# Antibody Fv edits against a viral minor tail protein

The target is a viral minor tail protein: MALDVMFFENRLNKLAAYANSIGLRLRWMNEPMTLSLRVGIFELGSQEPLAEKTFEWGASSLDVERWVATVCKDYASWN

The starting heavy and light chains, each numbered sequentially, are: VH: QVQLQQPGAELVKPGASVKLSCKASGYTSTDAFMHWVKQRPGHGLEWIGEIFPDSGDTNYNEKIQKKATLTADKSSSTAFMQLSSLTSEDSAVYYCARDDLQLKDPVWGAGTTVTVSS VL: DILLTQSPAILSVSPGERVSFSCRASQSVDRLLHWYQQRTNGSPRLLIKYVSKSVSGIPSRFSGSGSGTDFTLSINSVESEDIANYYCQQDDSSPLTFGSGTKLEIK

Co-folded model of the target and the binder:
């Protein structure tokens, strides 16, 4: 039995726009076998993630948003 | 630039509720996290939770007894934290802190001292 | 929860000495570790972000280092205005957590 994503795609698209504005690309993939969402942040043109993290289905959408925002701010502070 | 205004003190009775405010002023975007942090006398800092005012979505510290309810009013740039069923252990300074997606550094309020006394 | 353990609880040094504050995380927080100063009756003040990144308006005598689970804040020449409590804080994982704190005293 697969469980669907608890995250709203509209909010993830907003996060992707913030990442793009500073030269990053946000990607995510549901992993039903582990009931989780895997999130990766990439420099544009890179196949290797700058950062990645897995969130349980029960996690708040704000956990994902805050983590993404924090990684993006870290990156922006160097560039 | 951005400043957070919090009332300085609140005196409340055990068992009552209090609603604390945190008003943002200056240049502010709607894309910001508003955090609440508790500090008891002689104790460290404890994260209570966060709200994203644009959406109203909240995230609470799951390891703490649920005392707080976070809300926000976008039209007044004000975040609120209601504390319920107050006991002496809720006597503390409560800070709000704003973490803007476009600003690099968070801004902290001066804190509200809540005193729960018989 | 990620526990941030700071040691020692109290540092007592003379003006002009170098001092270091230790923060150890119970699991990796990557670079998402920040340092705050809190003077008596004051609000927390961000000193160093992302382990080692300087913050506008903070004196250059403050620096940070470390990675993963072990982090250090340093003041290369302590001044009397540095009397305060110092906290590390992580925002890698929910819930956000602060370290136990280290109090700096000046002889």
């Amino acid at each position: 039995m697969a469980l669907d994503v608890m995250f709203f795609e509209n909010r993830l698209n907003k996060l992707a726009a913030y990442a793009n504005s500073i030269g990053l690309r946000l990607r995510w993939m549901n992993e039903p076998m582990t009931l989780s969402l895997r999130v990766g942040i990439f420099e544009l043109g890179s196949q290797e993630p700058l950062a990645e993290k897995t969130f349980e289905w029960g996690a708040s959408s704000l956990d994902v948003e805050r983590w993404v925002a924090t990684v993006c701010k870290d990156y922006a502070s160097w560039n | 630039q951005v400043q957070l205004q919090q009332p300085g003190a609140e005196l409340v009775k055990p068992g009552a509720s209090v609603k604390l405010s945190c008003k943002a002023s200056g240049y502010t975007s709607t894309d910001a996290f508003m955090h609440w942090v508790k500090q008891r006398p002689g104790h460290g800092l404890e994260w209570i939770g966060e709200i994203f005012p644009d959406s109203g979505d909240t995230n609470y510290n799951e390891k703490i007894q649920k005392k707080a309810t976070l809300t926000a009013d976008k039209s007044s740039s004000t975040a609120f934290m209601q504390l319920s069923s107050l006991t002496s252990e809720d006597s503390a300074v409560y800070y709000c802190a704003r973490d803007d997606l476009q600003l690099k550094d968070p801004v902290w309020g001066a804190g509200t001292t809540v005193t729960v006394s018989s | 929860d990620i526990l941030l353990t700071q040691s020692p609880a109290i540092l007592s040094v003379s003006p002009g000495e170098r001092v270091s504050f230790s923060c150890r995380a119970s699991q990796s927080v990557d670079r998402l570790l920040h340092w705050y100063q809190q003077r008596t009756n004051g609000s927390p003040r961000l000193l160093i972000k992302y382990v080692s990144k300087s913050v506008s308006g903070i004196p250059s005598r403050f620096s940070g280092s470390g990675s993963g689970t072990d982090f250090t804040l340093s003041i290369n020449s302590v001044e009397s205005e540095d009397i305060a409590n110092y906290y590390c804080q992580q925002d890698d994982s929910s819930p956000l957590t602060f370290g136990s704190g280290t109090k700096l005293e000046i002889k």

All structures and effects below come from a structural model and are plausible predictions that no experiment has checked.

## The central target helix and surrounding loops

The first mutant combines heavy Leu103Glu with light Tyr50Phe and is predicted to improve binding. In CDR-H3, Glu103 rests against target Ala76, whereas leucine made a backbone hydrogen bond to target Lys73. In CDR-L2, Phe50 keeps tyrosine's contacts with target Lys73 and Asp74 and adds Thr70, suggesting that the hydroxyl is dispensable. Neither edit can be credited alone, and both enter the parent sequence.

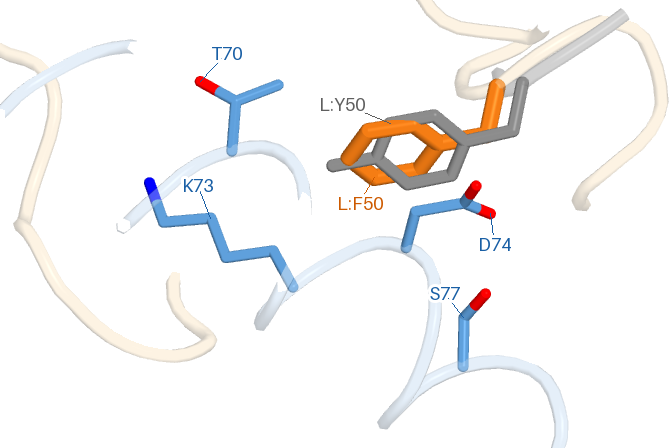
Light Tyr50Phe is shown with target Thr70, Lys73, Asp74 and Ser77, with the old side chain gray, the new one orange and target residues blue. Only one of the repeated predictions is pictured each time, with dashes for its possible hydrogen bonds; some don't hold up in repeat predictions, and the text doesn't count them.

Pairing heavy Glu50Gln with light Asp91Tyr leaves predicted affinity about the same. Gln50 in CDR-H2 escapes the like charge of target Asp63 but gives up the salt bridge to target Arg66. Tyr91 in CDR-L3 lies against target Arg66 and Thr70 and forms a backbone hydrogen bond with the arginine. Gains and losses may cancel, and the parent sequence stands.

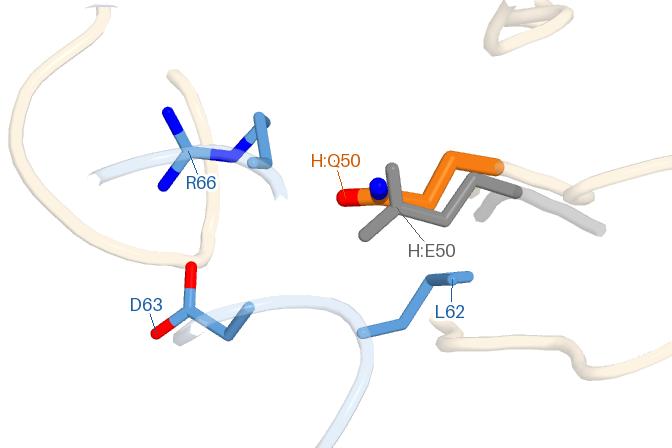
Heavy Glu50Gln is shown with target Leu62, Asp63 and Arg66.

With light Leu32Arg and Asp92Ser, predicted affinity decreases sharply. In the parent sequence, Leu32 in CDR-L1 touches target Thr70 and Asp92 in CDR-L3 forms a salt bridge with target Lys53. The mutant cannot be placed reliably on the target, so its contacts are unknown. Losing either interaction could be responsible.

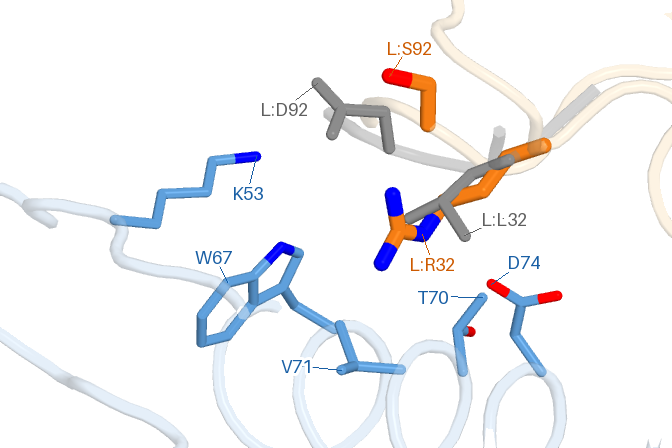
Light Leu32Arg and Asp92Ser are shown with target Lys53, Trp67, Thr70, Val71 and Asp74.

## Hydrophobic residues of CDR-H1 and CDR-H3

Heavy Phe33Val is predicted to impair binding severely. The CDR-H1 phenylalanine covers target Leu62, Glu65 and Arg66, while the mutant yields no dependable binding geometry. Valine is probably too short to fill this space.

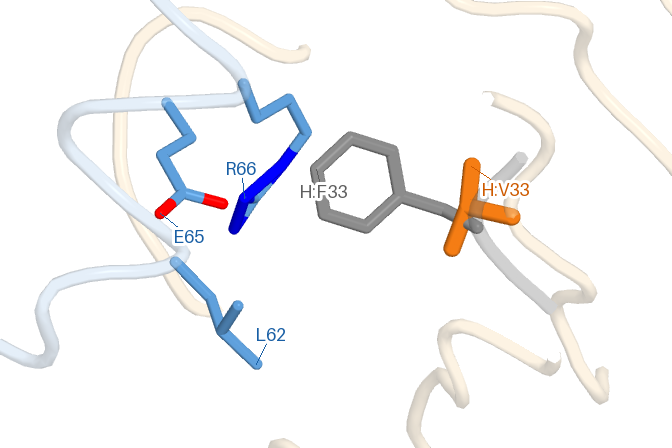
Heavy Phe33Val is shown with target Leu62, Glu65 and Arg66.

Heavy Leu101Met has little effect on predicted affinity. Leucine only grazes target Ala69 and Lys73, whereas the longer methionine reaches target Leu15. This hydrophobic contact brings no evident benefit, and the edit is not kept.

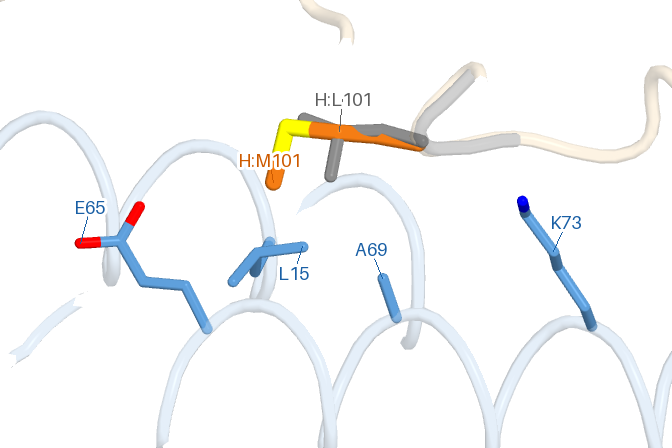
Heavy Leu101Met is shown with target Leu15, Glu65, Ala69 and Lys73.

When heavy Asp100Glu accompanies heavy Leu101Ile, predicted affinity increases. Glu100 retains the backbone hydrogen bond to target Lys73, and Ile101 fits against target Leu15 and Ala69. Methionine also reached Leu15, so closer contact with Ala69 or the longer acid at position 100 seems a likelier explanation. Both edits join the parent sequence.

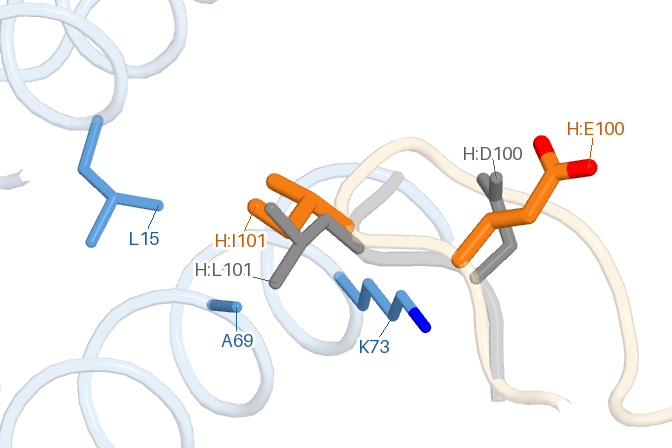
Heavy Leu101Ile and Asp100Glu are shown with target Leu15, Ala69 and Lys73.

## Contacts around target Lys73 and Tyr18

A mutant carrying light Phe50Leu and Ser93Phe is predicted to impair binding. Leu50 keeps target Asp74 but loses Thr70 and Lys73, perhaps because it lacks the ring's broad face. Phe93 cannot make serine's hydrogen bond to target Lys53 and finds no lasting replacement. Either loss may contribute.

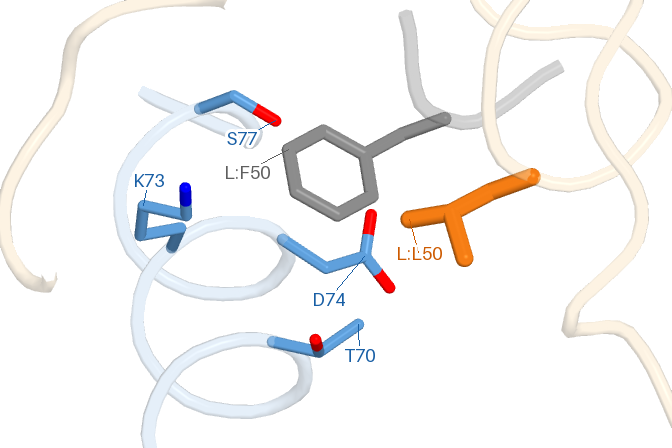
Light Phe50Leu is shown with target Thr70, Lys73, Asp74 and Ser77.

Heavy Ile101Asp together with heavy Gln102Ile decreases predicted affinity. Asp101 still touches target Ala69 but no longer Leu15, while Ile102 meets target Tyr18 just as glutamine did. Placing a charge beside nonpolar residues is a plausible cost, although the edits are not separated.

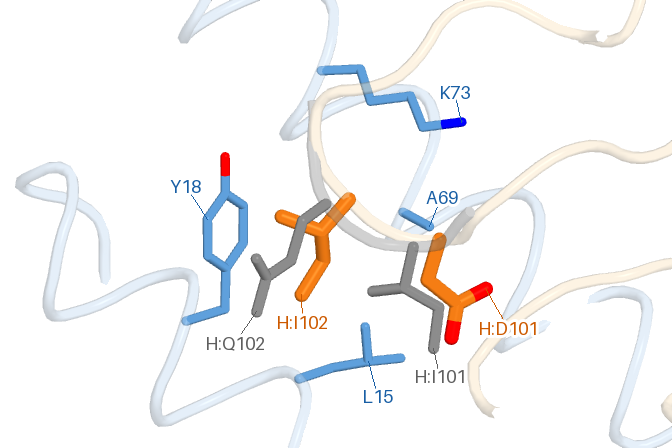
Heavy Ile101Asp and Gln102Ile are shown with target Leu15, Tyr18, Ala69 and Lys73.

For heavy Phe33Ser with heavy Glu103Tyr, the decrease in predicted affinity is large. Ser33 makes no persistent contact where the ring covered target Leu62, Glu65 and Arg66. Tyr103 leaves target Ala76 and only brushes Tyr18 and Lys73. The result echoes Phe33Val, although tyrosine may share the responsibility.

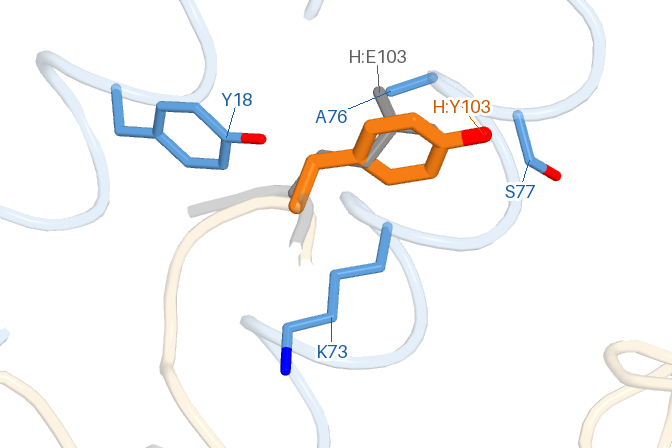
Heavy Glu103Tyr is shown with target Tyr18, Lys73, Ala76 and Ser77.

## CDR-H2 and the light-chain loops

Predicted affinity decreases with heavy Asn59Tyr. This CDR-H2 asparagine lies against target Ser60 and Leu62 and hydrogen-bonds to Asp63 at the start of the helix. Tyrosine touches the same residues without that bond, suggesting that a well-placed polar group matters more here than bulk.

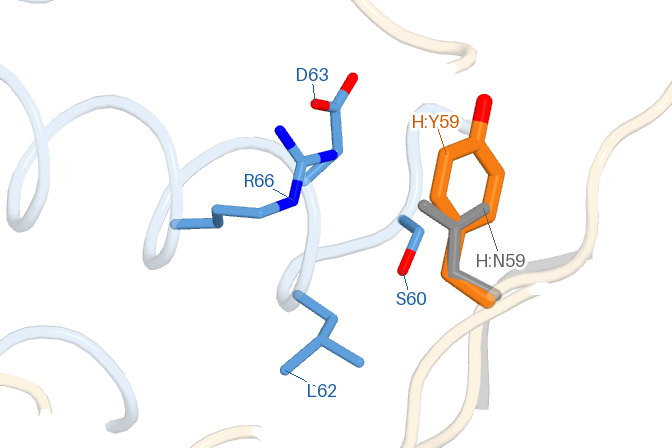
Heavy Asn59Tyr is shown with target Ser60, Leu62, Asp63 and Arg66.

Light Arg31Asn is predicted to impair binding greatly. The CDR-L1 arginine forms a salt bridge with target Asp74 and leans on Trp78, whereas the short, neutral asparagine hardly reaches Asp74. Light Lys53 also loses its contacts with target Ser77. Arginine's charge and length probably help secure this end of the interface.

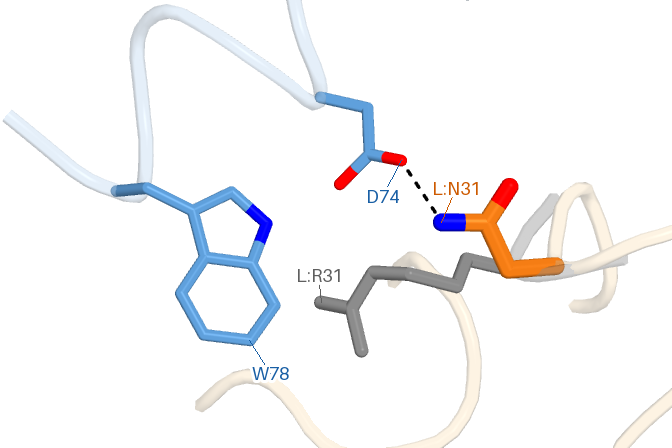
Light Arg31Asn is shown with target Asp74 and Trp78.

Light Asp91Gln is predicted to improve binding. Aspartate only skims target Thr70, while the longer, uncharged glutamine sits firmly against it and may be less costly to bury. Elsewhere, heavy Lys104 gains a backbone hydrogen bond to target Lys73, and heavy Ile101 loses touch with target Leu15. The parent sequence takes up this edit.

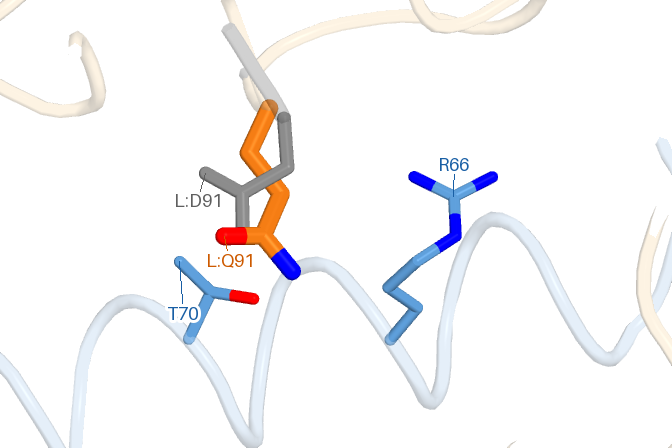
Light Asp91Gln is shown with target Arg66 and Thr70.

Combining light Leu32Met with light Ser94Arg causes a steep decrease in predicted affinity. Met32 keeps target Thr70 and adds Val71. Arg94 replaces serine's hydrogen bond to target Asp63 with a salt bridge, but also approaches target Arg66. Repulsion between the arginines may outweigh the gains, though a cost from methionine is not excluded.

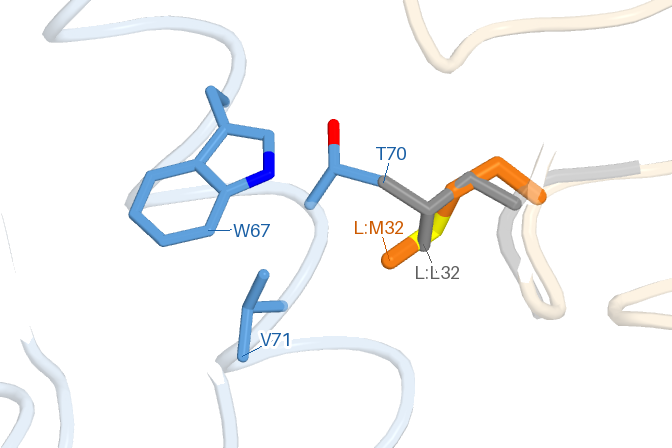
Light Leu32Met is shown with target Trp67, Thr70 and Val71.

## The Leu62–Arg66 patch and the target strand

Heavy Phe33Met with light Ser94Gly leaves predicted affinity essentially unchanged. Met33 retains only target Leu62, and Gly94 loses the hydrogen bond to target Asp63. Target Arg11 switches its salt bridge from heavy Asp57 to heavy Asp31 and gains contact with heavy Phe52. This rearrangement may compensate, and methionine may supply bulk that valine and serine lack. Neither edit is retained.

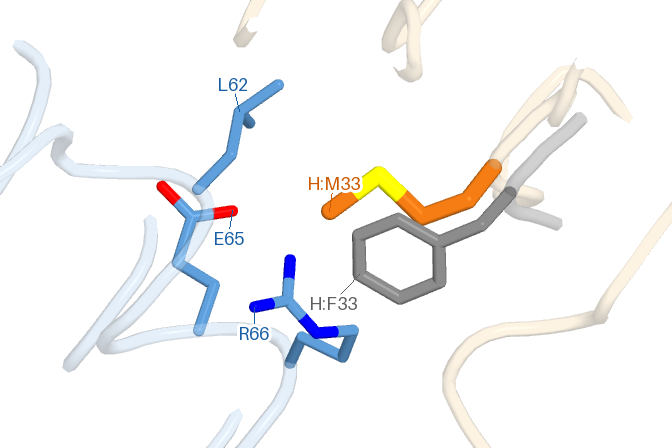
Heavy Phe33Met is shown with target Leu62, Glu65 and Arg66.

Light Phe50Asp and Asp92Arg together are predicted to impair binding drastically. The model finds no trustworthy placement, so any explanation rests on the old contacts. Asp50 would replace the ring with a negative charge beside target Asp74, and Arg92 would turn the salt bridge with target Lys53 into a meeting of like charges.

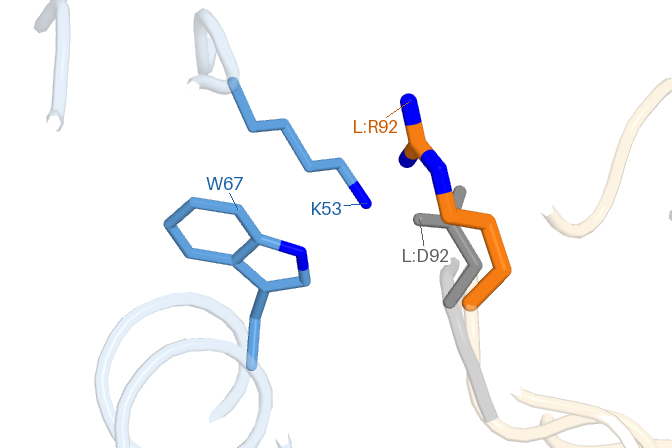
Light Asp92Arg is shown with target Lys53 and Trp67.

Heavy Asn59Arg plus heavy Glu100Leu markedly decreases predicted affinity. Arg59 forms a salt bridge with target Asp63 but loses Ser60. Leu100 keeps the backbone hydrogen bond to target Lys73, although heavy Lys104 loses its own. The contacts do not readily explain so large a drop; poor accommodation of arginine or removal of an acid near Lys73 may contribute.

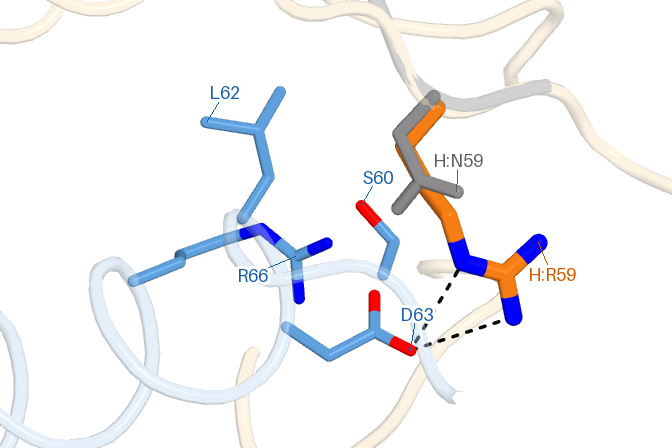
Heavy Asn59Arg is shown with target Ser60, Leu62, Asp63 and Arg66.

## The whole complex

The best design carries heavy Asp100Glu, Leu101Ile and Leu103Glu with light Tyr50Phe and Asp91Gln. Its predicted affinity is far higher than that of the starting antibody, and its interface is modelled with moderate confidence.

Its sequence is: VH: QVQLQQPGAELVKPGASVKLSCKASGYTSTDAFMHWVKQRPGHGLEWIGEIFPDSGDTNYNEKIQKKATLTADKSSSTAFMQLSSLTSEDSAVYYCARDEIQEKDPVWGAGTTVTVSS VL: DILLTQSPAILSVSPGERVSFSCRASQSVDRLLHWYQQRTNGSPRLLIKFVSKSVSGIPSRFSGSGSGTDFTLSINSVESEDIANYYCQQQDSSPLTFGSGTKLEIK

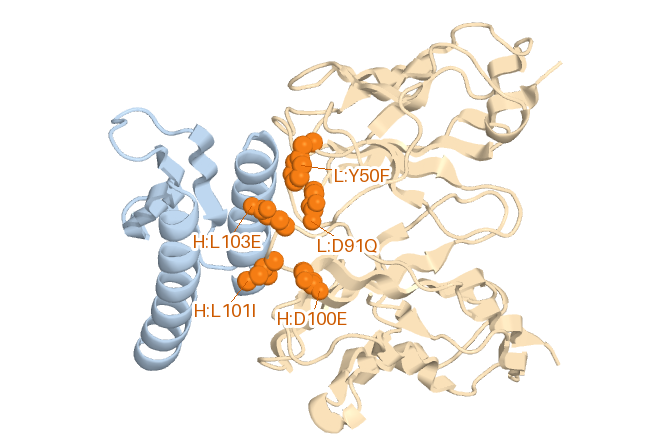
The final complex is shown with the target pale blue, the antibody pale orange and side chains that differ from the start as orange spheres.

## What the target wants from a binder

The predictions favor a binder that follows the target helix from Leu62 to Trp78. The clearest preferences come from single edits: a large hydrophobic residue at heavy 33 over target Leu62, arginine at light 31 facing target Asp74, asparagine over tyrosine at heavy 59 beside target Asp63, and glutamine over aspartate at light 91 against target Thr70.

Paired edits less firmly favor phenylalanine at light 50, aspartate at light 92 opposite target Lys53, a hydrophobic residue at heavy 101 near target Ala69, and glutamate at heavy 100 and 103. The best design also keeps leucine at light 32, small residues at light 93 and 94, and salt bridges from heavy Glu50, Asp57 and Asp99 to target Arg66, Arg11 and Lys73, respectively.

The predictions disfavor small side chains at heavy 33, loss of light Arg31, and like charges facing target Lys53 or Asp74. Arginine aimed at target Asp63 also appears best avoided, since both mutants that form this salt bridge have much lower predicted affinity, although each carries a second edit.